# Nanobody substitutions against a MutS-like N-terminal domain protein

The target is the DNA mismatch repair protein MutS-like N-terminal domain-containing protein from Bacteroidales.

Target sequence: METNNQNQEKSLLESYNWMKSKHPDAVFLFRSGDSYEAYKGDAERIGHTLSIGVSKESVGDMGTIPVVSFPMADLDVNLPKLIRKGLRVAICDKR

Starting nanobody, numbered sequentially rather than by an antibody scheme: QVQLQESGGGLVQPGGSLRLSCAASGSIFSVLPMGWYRQDPGKGRELVALIDIGGDTLYAGSVKGRFTISRDNAKNTVYLEMSSLKPEDTAVYYCNALILTRRGILTQFWGQGTQVTVSS

All structures and substitution effects here are computed predictions, not measurements.

## Arginine in place of Pro33

Note on arginine in place of Pro33: it greatly weakens predicted affinity for the target. This CDR1 proline rests against the target's Trp18 and His23, whereas the variant has no reliable placement on the target. A long, positive side chain may be too bulky here, or unwelcome near the target's Lys22. The starting design remains the current lead.

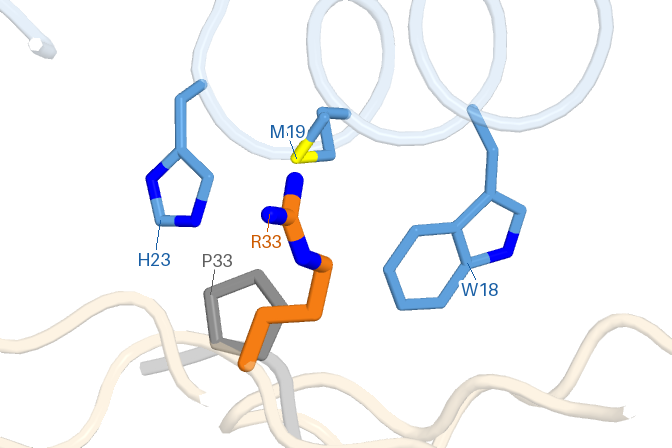
Arginine (orange) in place of Pro33 (gray), overlaid on the earlier pose, with target Trp18, Met19 and His23 in blue. Each close-up shows one of several predicted models, with close polar atoms joined by dashes; the text follows the consensus of the predictions, so the two can differ.

## Methionine in place of Leu106

Against the current lead, methionine in place of Leu106 is predicted to be better. Either residue at this CDR3 position lies against the target's Arg88 and Ala90 and forms backbone hydrogen bonds with its strand residues Val89 and Ile91. Elsewhere, binder Arg45 gains packing against target Arg95, while binder Asp56 loses its packing against target Lys22. The unchanged local contacts do not explain the gain, though flexible methionine may fit the surface more closely. Met106 is carried forward.

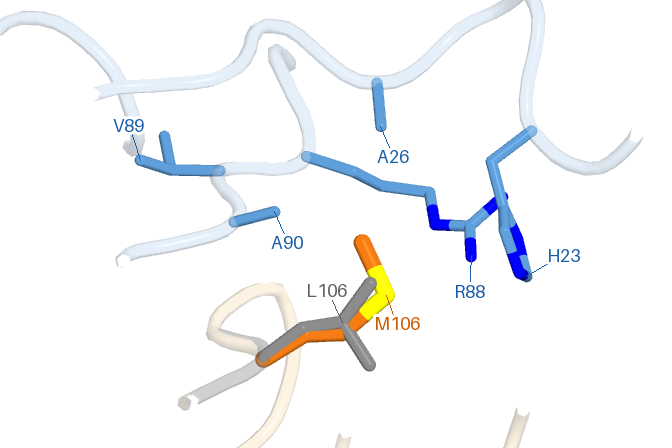
Methionine in place of Leu106, with target His23, Ala26, Arg88, Val89 and Ala90.

## Glutamate in place of Ile53, isoleucine in place of Thr107

With glutamate in place of Ile53 and isoleucine in place of Thr107, the modelled complex is more stable. In CDR2, Ile53 has no consistent partner, while Glu53 hydrogen-bonds to the target's His23. CDR3 position 107 only grazes target Ile91, before and after. Binder Ile105 now packs against that same residue, and binder Gly104 loses its backbone bond to target Val89. Neither substitution can be credited alone, and both are kept.

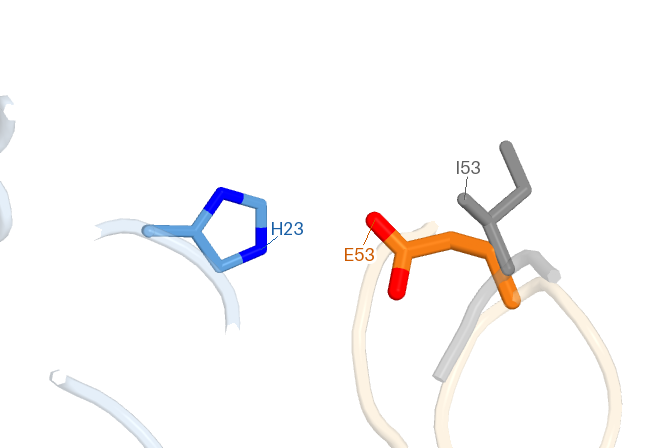
Glutamate in place of Ile53, with target His23.

## Histidine in place of Met106

Carrying histidine in place of Met106, the nanobody is expected to bind far more weakly than the current lead. In the lead, Met106 now touches the target's Ala26 as well as Arg88 and Ala90. Histidine preserves the backbone bonds but packs only against Ala90. Its rigid, polar ring probably cannot cover the patch as an aliphatic chain does. Met106 stays.

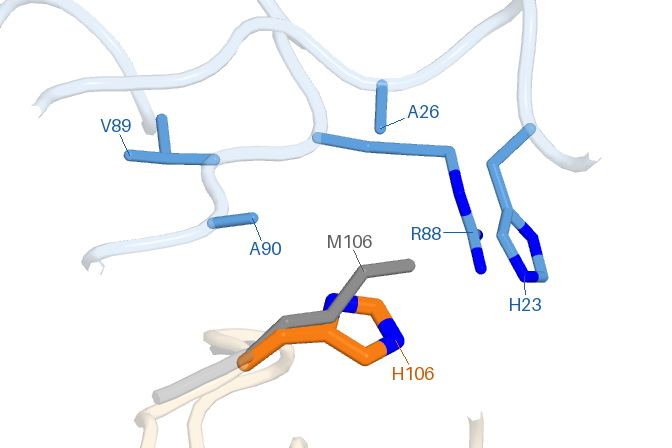
Histidine in place of Met106, with target His23, Ala26, Arg88, Val89 and Ala90.

## Serine in place of Phe29

Note on serine in place of Phe29: it leaves predicted affinity about as it is. Neither residue at this CDR1 position makes lasting contact with the target, which likely explains why losing a large aromatic ring matters so little. The current lead keeps Phe29.

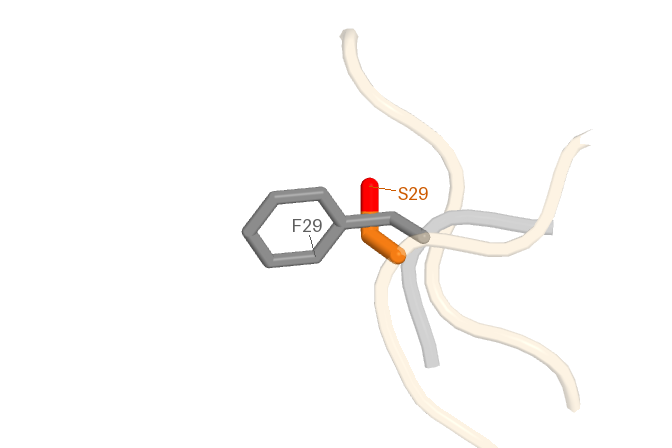
Serine in place of Phe29, with no target residue near enough to draw.

## Leucine in place of Ile51, methionine in place of Ile105

Compared with the current lead, leucine in place of Ile51 plus methionine in place of Ile105 is computed to be worse. CDR2 position 51 only brushes the target's Trp18 in either form. In CDR3, Ile105 sits against target Ile83 and Ile91, whereas methionine merely skims these and Leu79.

The hydrogen bond from binder Glu53 to target His23 also disappears, as does the backbone bond from binder Met106 to target Val89. A loosened CDR3 is a plausible cause, but the two substitutions are not separated. Neither is kept.

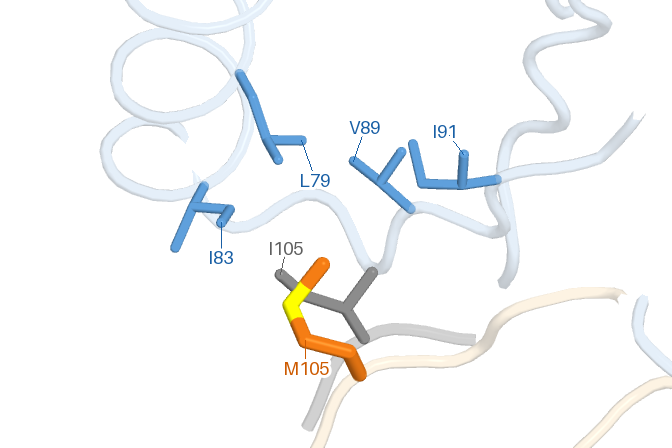
Methionine in place of Ile105, with target Leu79, Ile83, Val89 and Ile91.

## Arginine in place of Leu98

With arginine in place of Leu98, the complex is predicted to be much less stable. This CDR3 leucine makes only light contact with the target's Ala90 and Cys92, yet the variant yields no dependable bound structure. The position probably faces a confined, largely nonpolar space that cannot accommodate a large charged group. Leu98 stays.

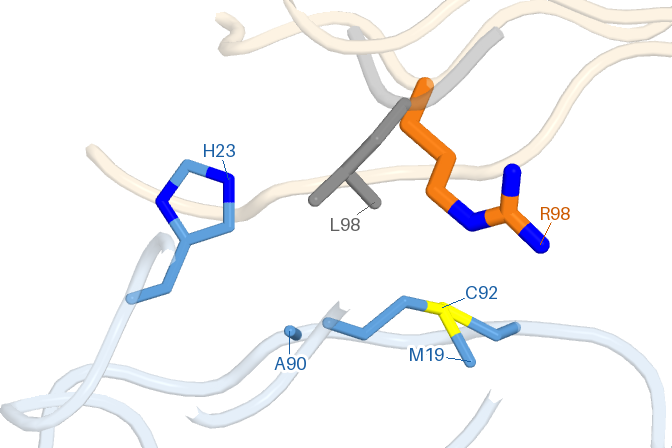
Arginine in place of Leu98, with target Met19, His23, Ala90 and Cys92.

## Leucine in place of Met106

Carrying leucine in place of Met106, the nanobody is predicted to be a weaker binder than the current lead. This reversion retains the backbone bonds and the packing against the target's Arg88 and Ala90, but does not reach its Ala26. That agrees with the earlier comparison and suggests that methionine's extra length is useful. Met106 is retained.

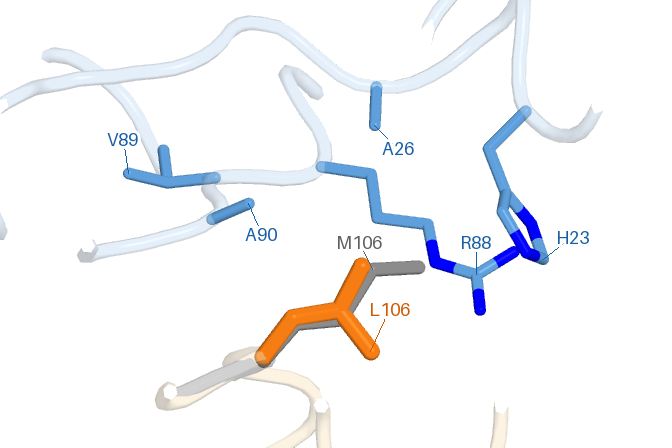
Leucine in place of Met106, with target His23, Ala26, Arg88, Val89 and Ala90.

## Valine in place of Leu58, isoleucine in place of Gln108

Note on valine in place of Leu58 with isoleucine in place of Gln108: the pair sharply weakens predicted affinity. In CDR2, the shorter valine still meets the target's Trp18 but loses its Glu14. In CDR3, isoleucine keeps the backbone bond to target Ile91 and the contact with Cys92, and adds one with Tyr16. However, it cannot make glutamine's hydrogen bond to the backbone of target Asp93.

Binder Pro33 gains packing against target Met19 and Lys22, while binder Arg45 and Ile105 lose theirs against target Arg95 and Ile91, respectively. The new contacts apparently do not repay the losses, and either substitution could be responsible. Both are dropped.

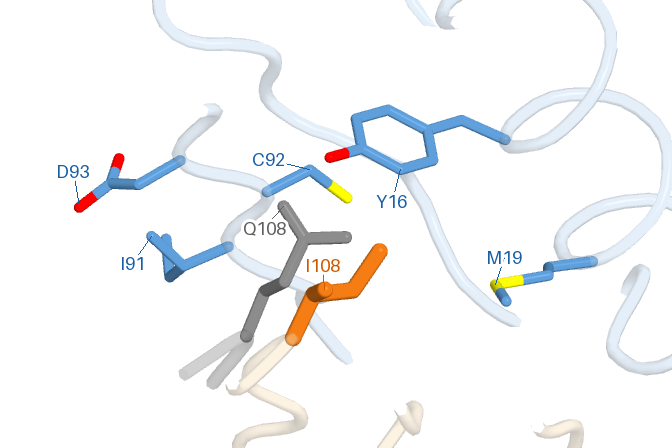
Isoleucine in place of Gln108, with target Tyr16, Met19, Ile91, Cys92 and Asp93.

## Glutamate in place of Leu98, alanine in place of Gln108

Against the current lead, glutamate in place of Leu98 plus alanine in place of Gln108 is predicted to be far worse. No trustworthy complex emerges, so any explanation rests on the lead's contacts. Glutamate would put a charge beside the target's Ala90 and Cys92, and alanine would remove the side-chain bond to its Asp93 backbone. Either could be costly, and the lead is unchanged.

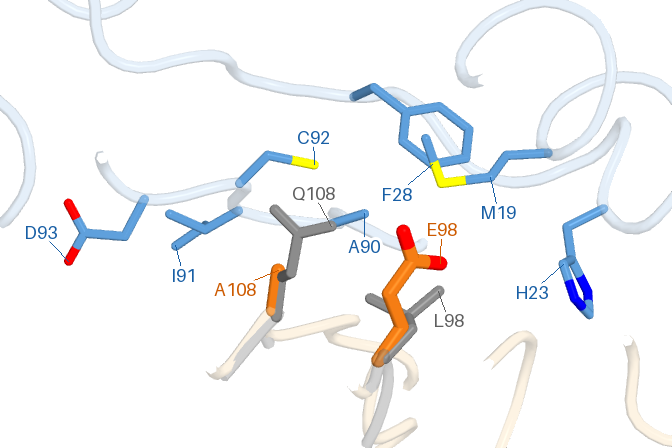
Glutamate in place of Leu98 and alanine in place of Gln108, with target Met19, His23, Phe28 and Ala90 through Asp93.

## Proline in place of Gln108

With proline in place of Gln108, the computed complex is far less stable. The variant's position on the target is uncertain. Proline lacks both a backbone amide hydrogen and glutamine's polar side chain, so it likely disrupts pairing with the target's Ile91 as well as the bond to its Asp93. Gln108 stays.

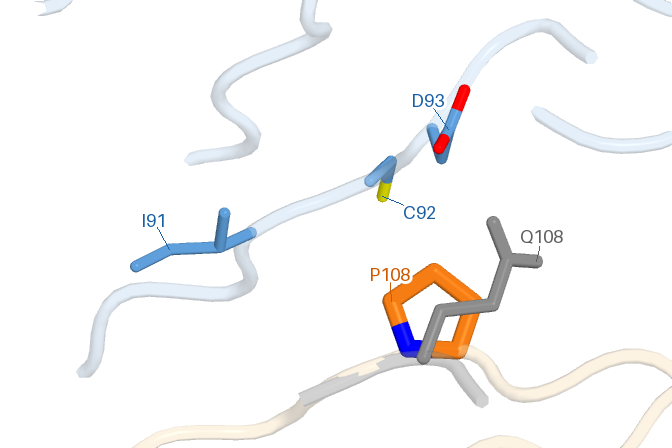
Proline in place of Gln108, with target Ile91, Cys92 and Asp93.

## Asparagine in place of Glu53

Carrying asparagine in place of Glu53, the nanobody is expected to bind about as well as the current lead. The hydrogen bond to the target's His23 vanishes, and asparagine finds no regular partner. That bond therefore seems to contribute little, which cautions against crediting it for the earlier paired gain. Glu53 remains.

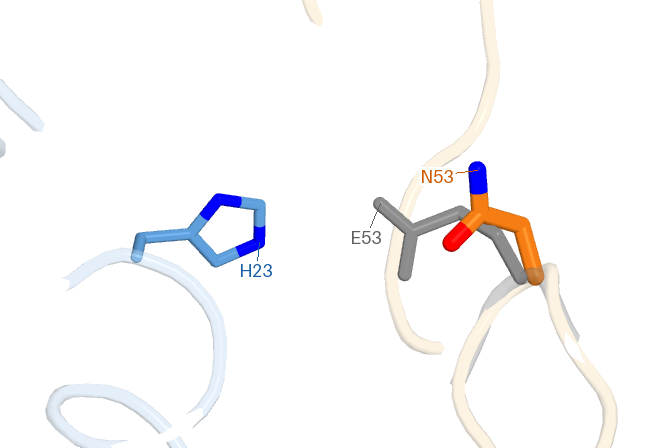
Asparagine in place of Glu53, with target His23.

## Leucine in place of Asp52

Note on leucine in place of Asp52: it severely weakens predicted affinity. This CDR2 aspartate nestles against the target's Trp18 and Lys22 and forms a salt bridge with the lysine. With leucine, no convincing binding arrangement is found. Losing the charge pair is the likely reason, perhaps compounded by added bulk. Asp52 is retained.

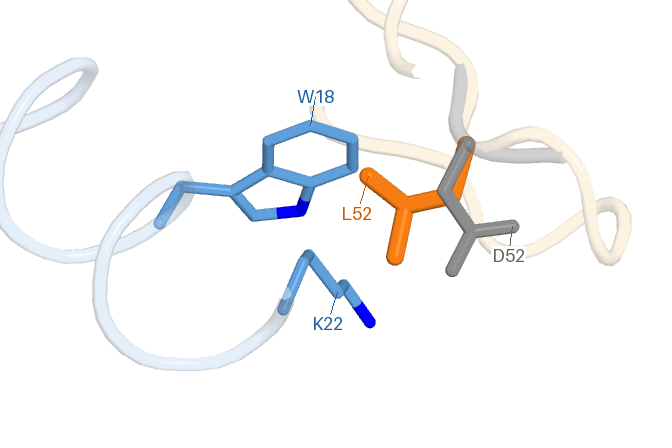
Leucine in place of Asp52, overlaid on the earlier pose, with target Trp18 and Lys22.

## Aspartate in place of Pro33

Compared with the current lead, aspartate in place of Pro33 is computed to be better. Aspartate gives up proline's packing against the target's Trp18, but stays against its His23 and adds a hydrogen bond to it. Binder Glu53 loses its own bond to that histidine. Taken with the arginine variant, this suggests that a short, acidic side chain suits the area around target Lys22 and His23. Asp33 joins the current lead.

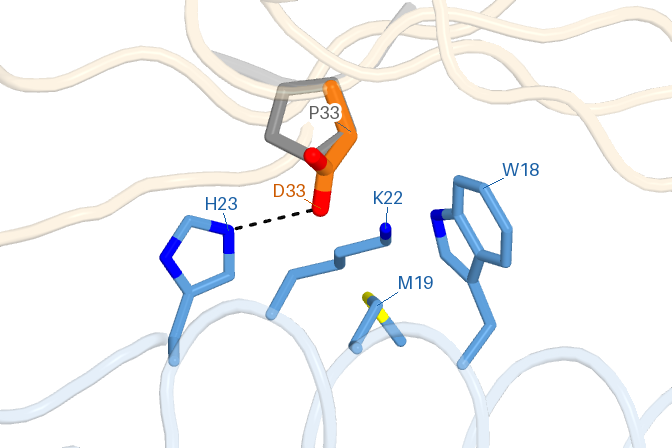
Aspartate in place of Pro33, with target Trp18, Met19, Lys22 and His23.

## Threonine in place of Ile105, phenylalanine in place of Ile107

With threonine in place of Ile105 and phenylalanine in place of Ile107, the modelled complex is about equally stable. Ile105 lies against the target's Leu79, Ile83 and Ile91, while the smaller threonine only grazes its Ile83, Val89 and Ile91. Phenylalanine, meanwhile, turns a marginal contact with target Ile91 into firm packing. The effects may cancel, or both may be small. Neither substitution is adopted.

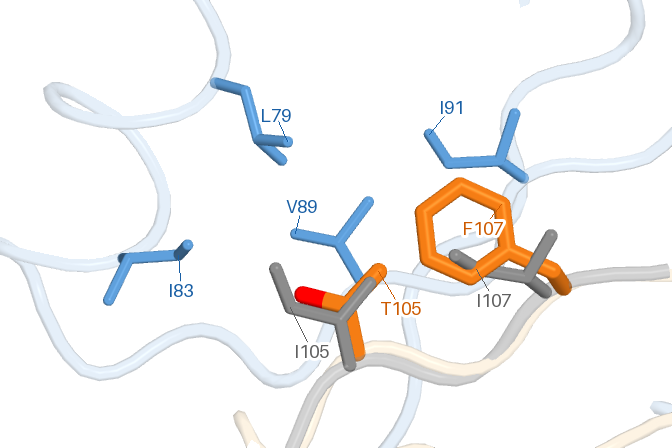
Threonine in place of Ile105 and phenylalanine in place of Ile107, with target Leu79, Ile83, Val89 and Ile91.

## Tryptophan in place of Thr57, glutamine in place of Leu98

Carrying tryptophan in place of Thr57 and glutamine in place of Leu98, the nanobody is expected to bind more weakly than the current lead. CDR2 position 57 hardly reaches the target's Trp18 with either side chain. Leu98 lightly touches target His23, Phe28, Ala90 and Cys92, and glutamine makes similarly faint contact with Met19, Ala90, Ile91 and Cys92. Binder Asp33 gains a hydrogen bond to target Trp18.

These contacts do not explain the decline. A penalty for polarity at position 98 would fit the arginine and glutamate variants, but the tryptophan may also contribute. Both substitutions are set aside.

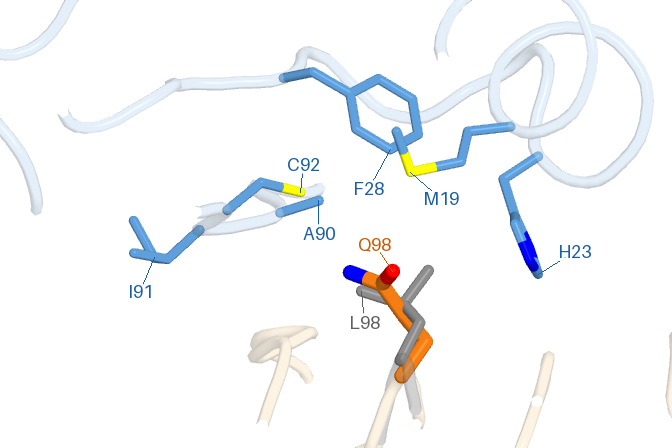
Glutamine in place of Leu98, with target Met19, His23, Phe28, Ala90, Ile91 and Cys92.

## The design with Asp33, Glu53, Met106 and Ile107

The best design overall has aspartate in place of Pro33, glutamate in place of Ile53, methionine in place of Leu106 and isoleucine in place of Thr107. It is predicted to bind far better than the starting nanobody, and its interface is modelled with confidence.

Final sequence: QVQLQESGGGLVQPGGSLRLSCAASGSIFSVLDMGWYRQDPGKGRELVALIDEGGDTLYAGSVKGRFTISRDNAKNTVYLEMSSLKPEDTAVYYCNALILTRRGIMIQFWGQGTQVTVSS

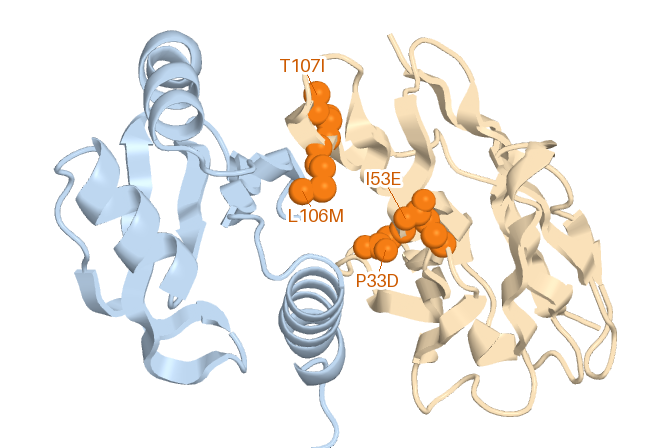
The whole final complex, with the target pale blue, the binder pale orange and the side chains that differ from the start as orange spheres.

## What this target wants from a binder

The predictions favor a CDR3 that pairs with the target's strand at Val89 and Ile91 through the backbone of binder positions 106 and 108. At 106, long, flexible methionine is preferred to leucine and strongly preferred to histidine. At 108, glutamine adds a side-chain bond to the backbone of target Asp93. Binder Ile105 covers the neighboring hydrophobic patch, though threonine is tolerated there alongside Phe107.

Around the target's Trp18, Lys22 and His23, the predictions favor short acidic side chains: binder Asp52 for the salt bridge to the lysine and Asp33 for the hydrogen bond to the histidine. Binder Asp56 also pairs with that lysine, while Leu47, Leu50 and Leu58 line the target helix, although none of these is tested alone.

Binder positions 29 and 53 appear permissive. The changes to avoid are arginine at 33, a nonpolar replacement for Asp52, proline at 108, and arginine or probably other polar residues at 98, where even a lightly touching leucine seems to matter.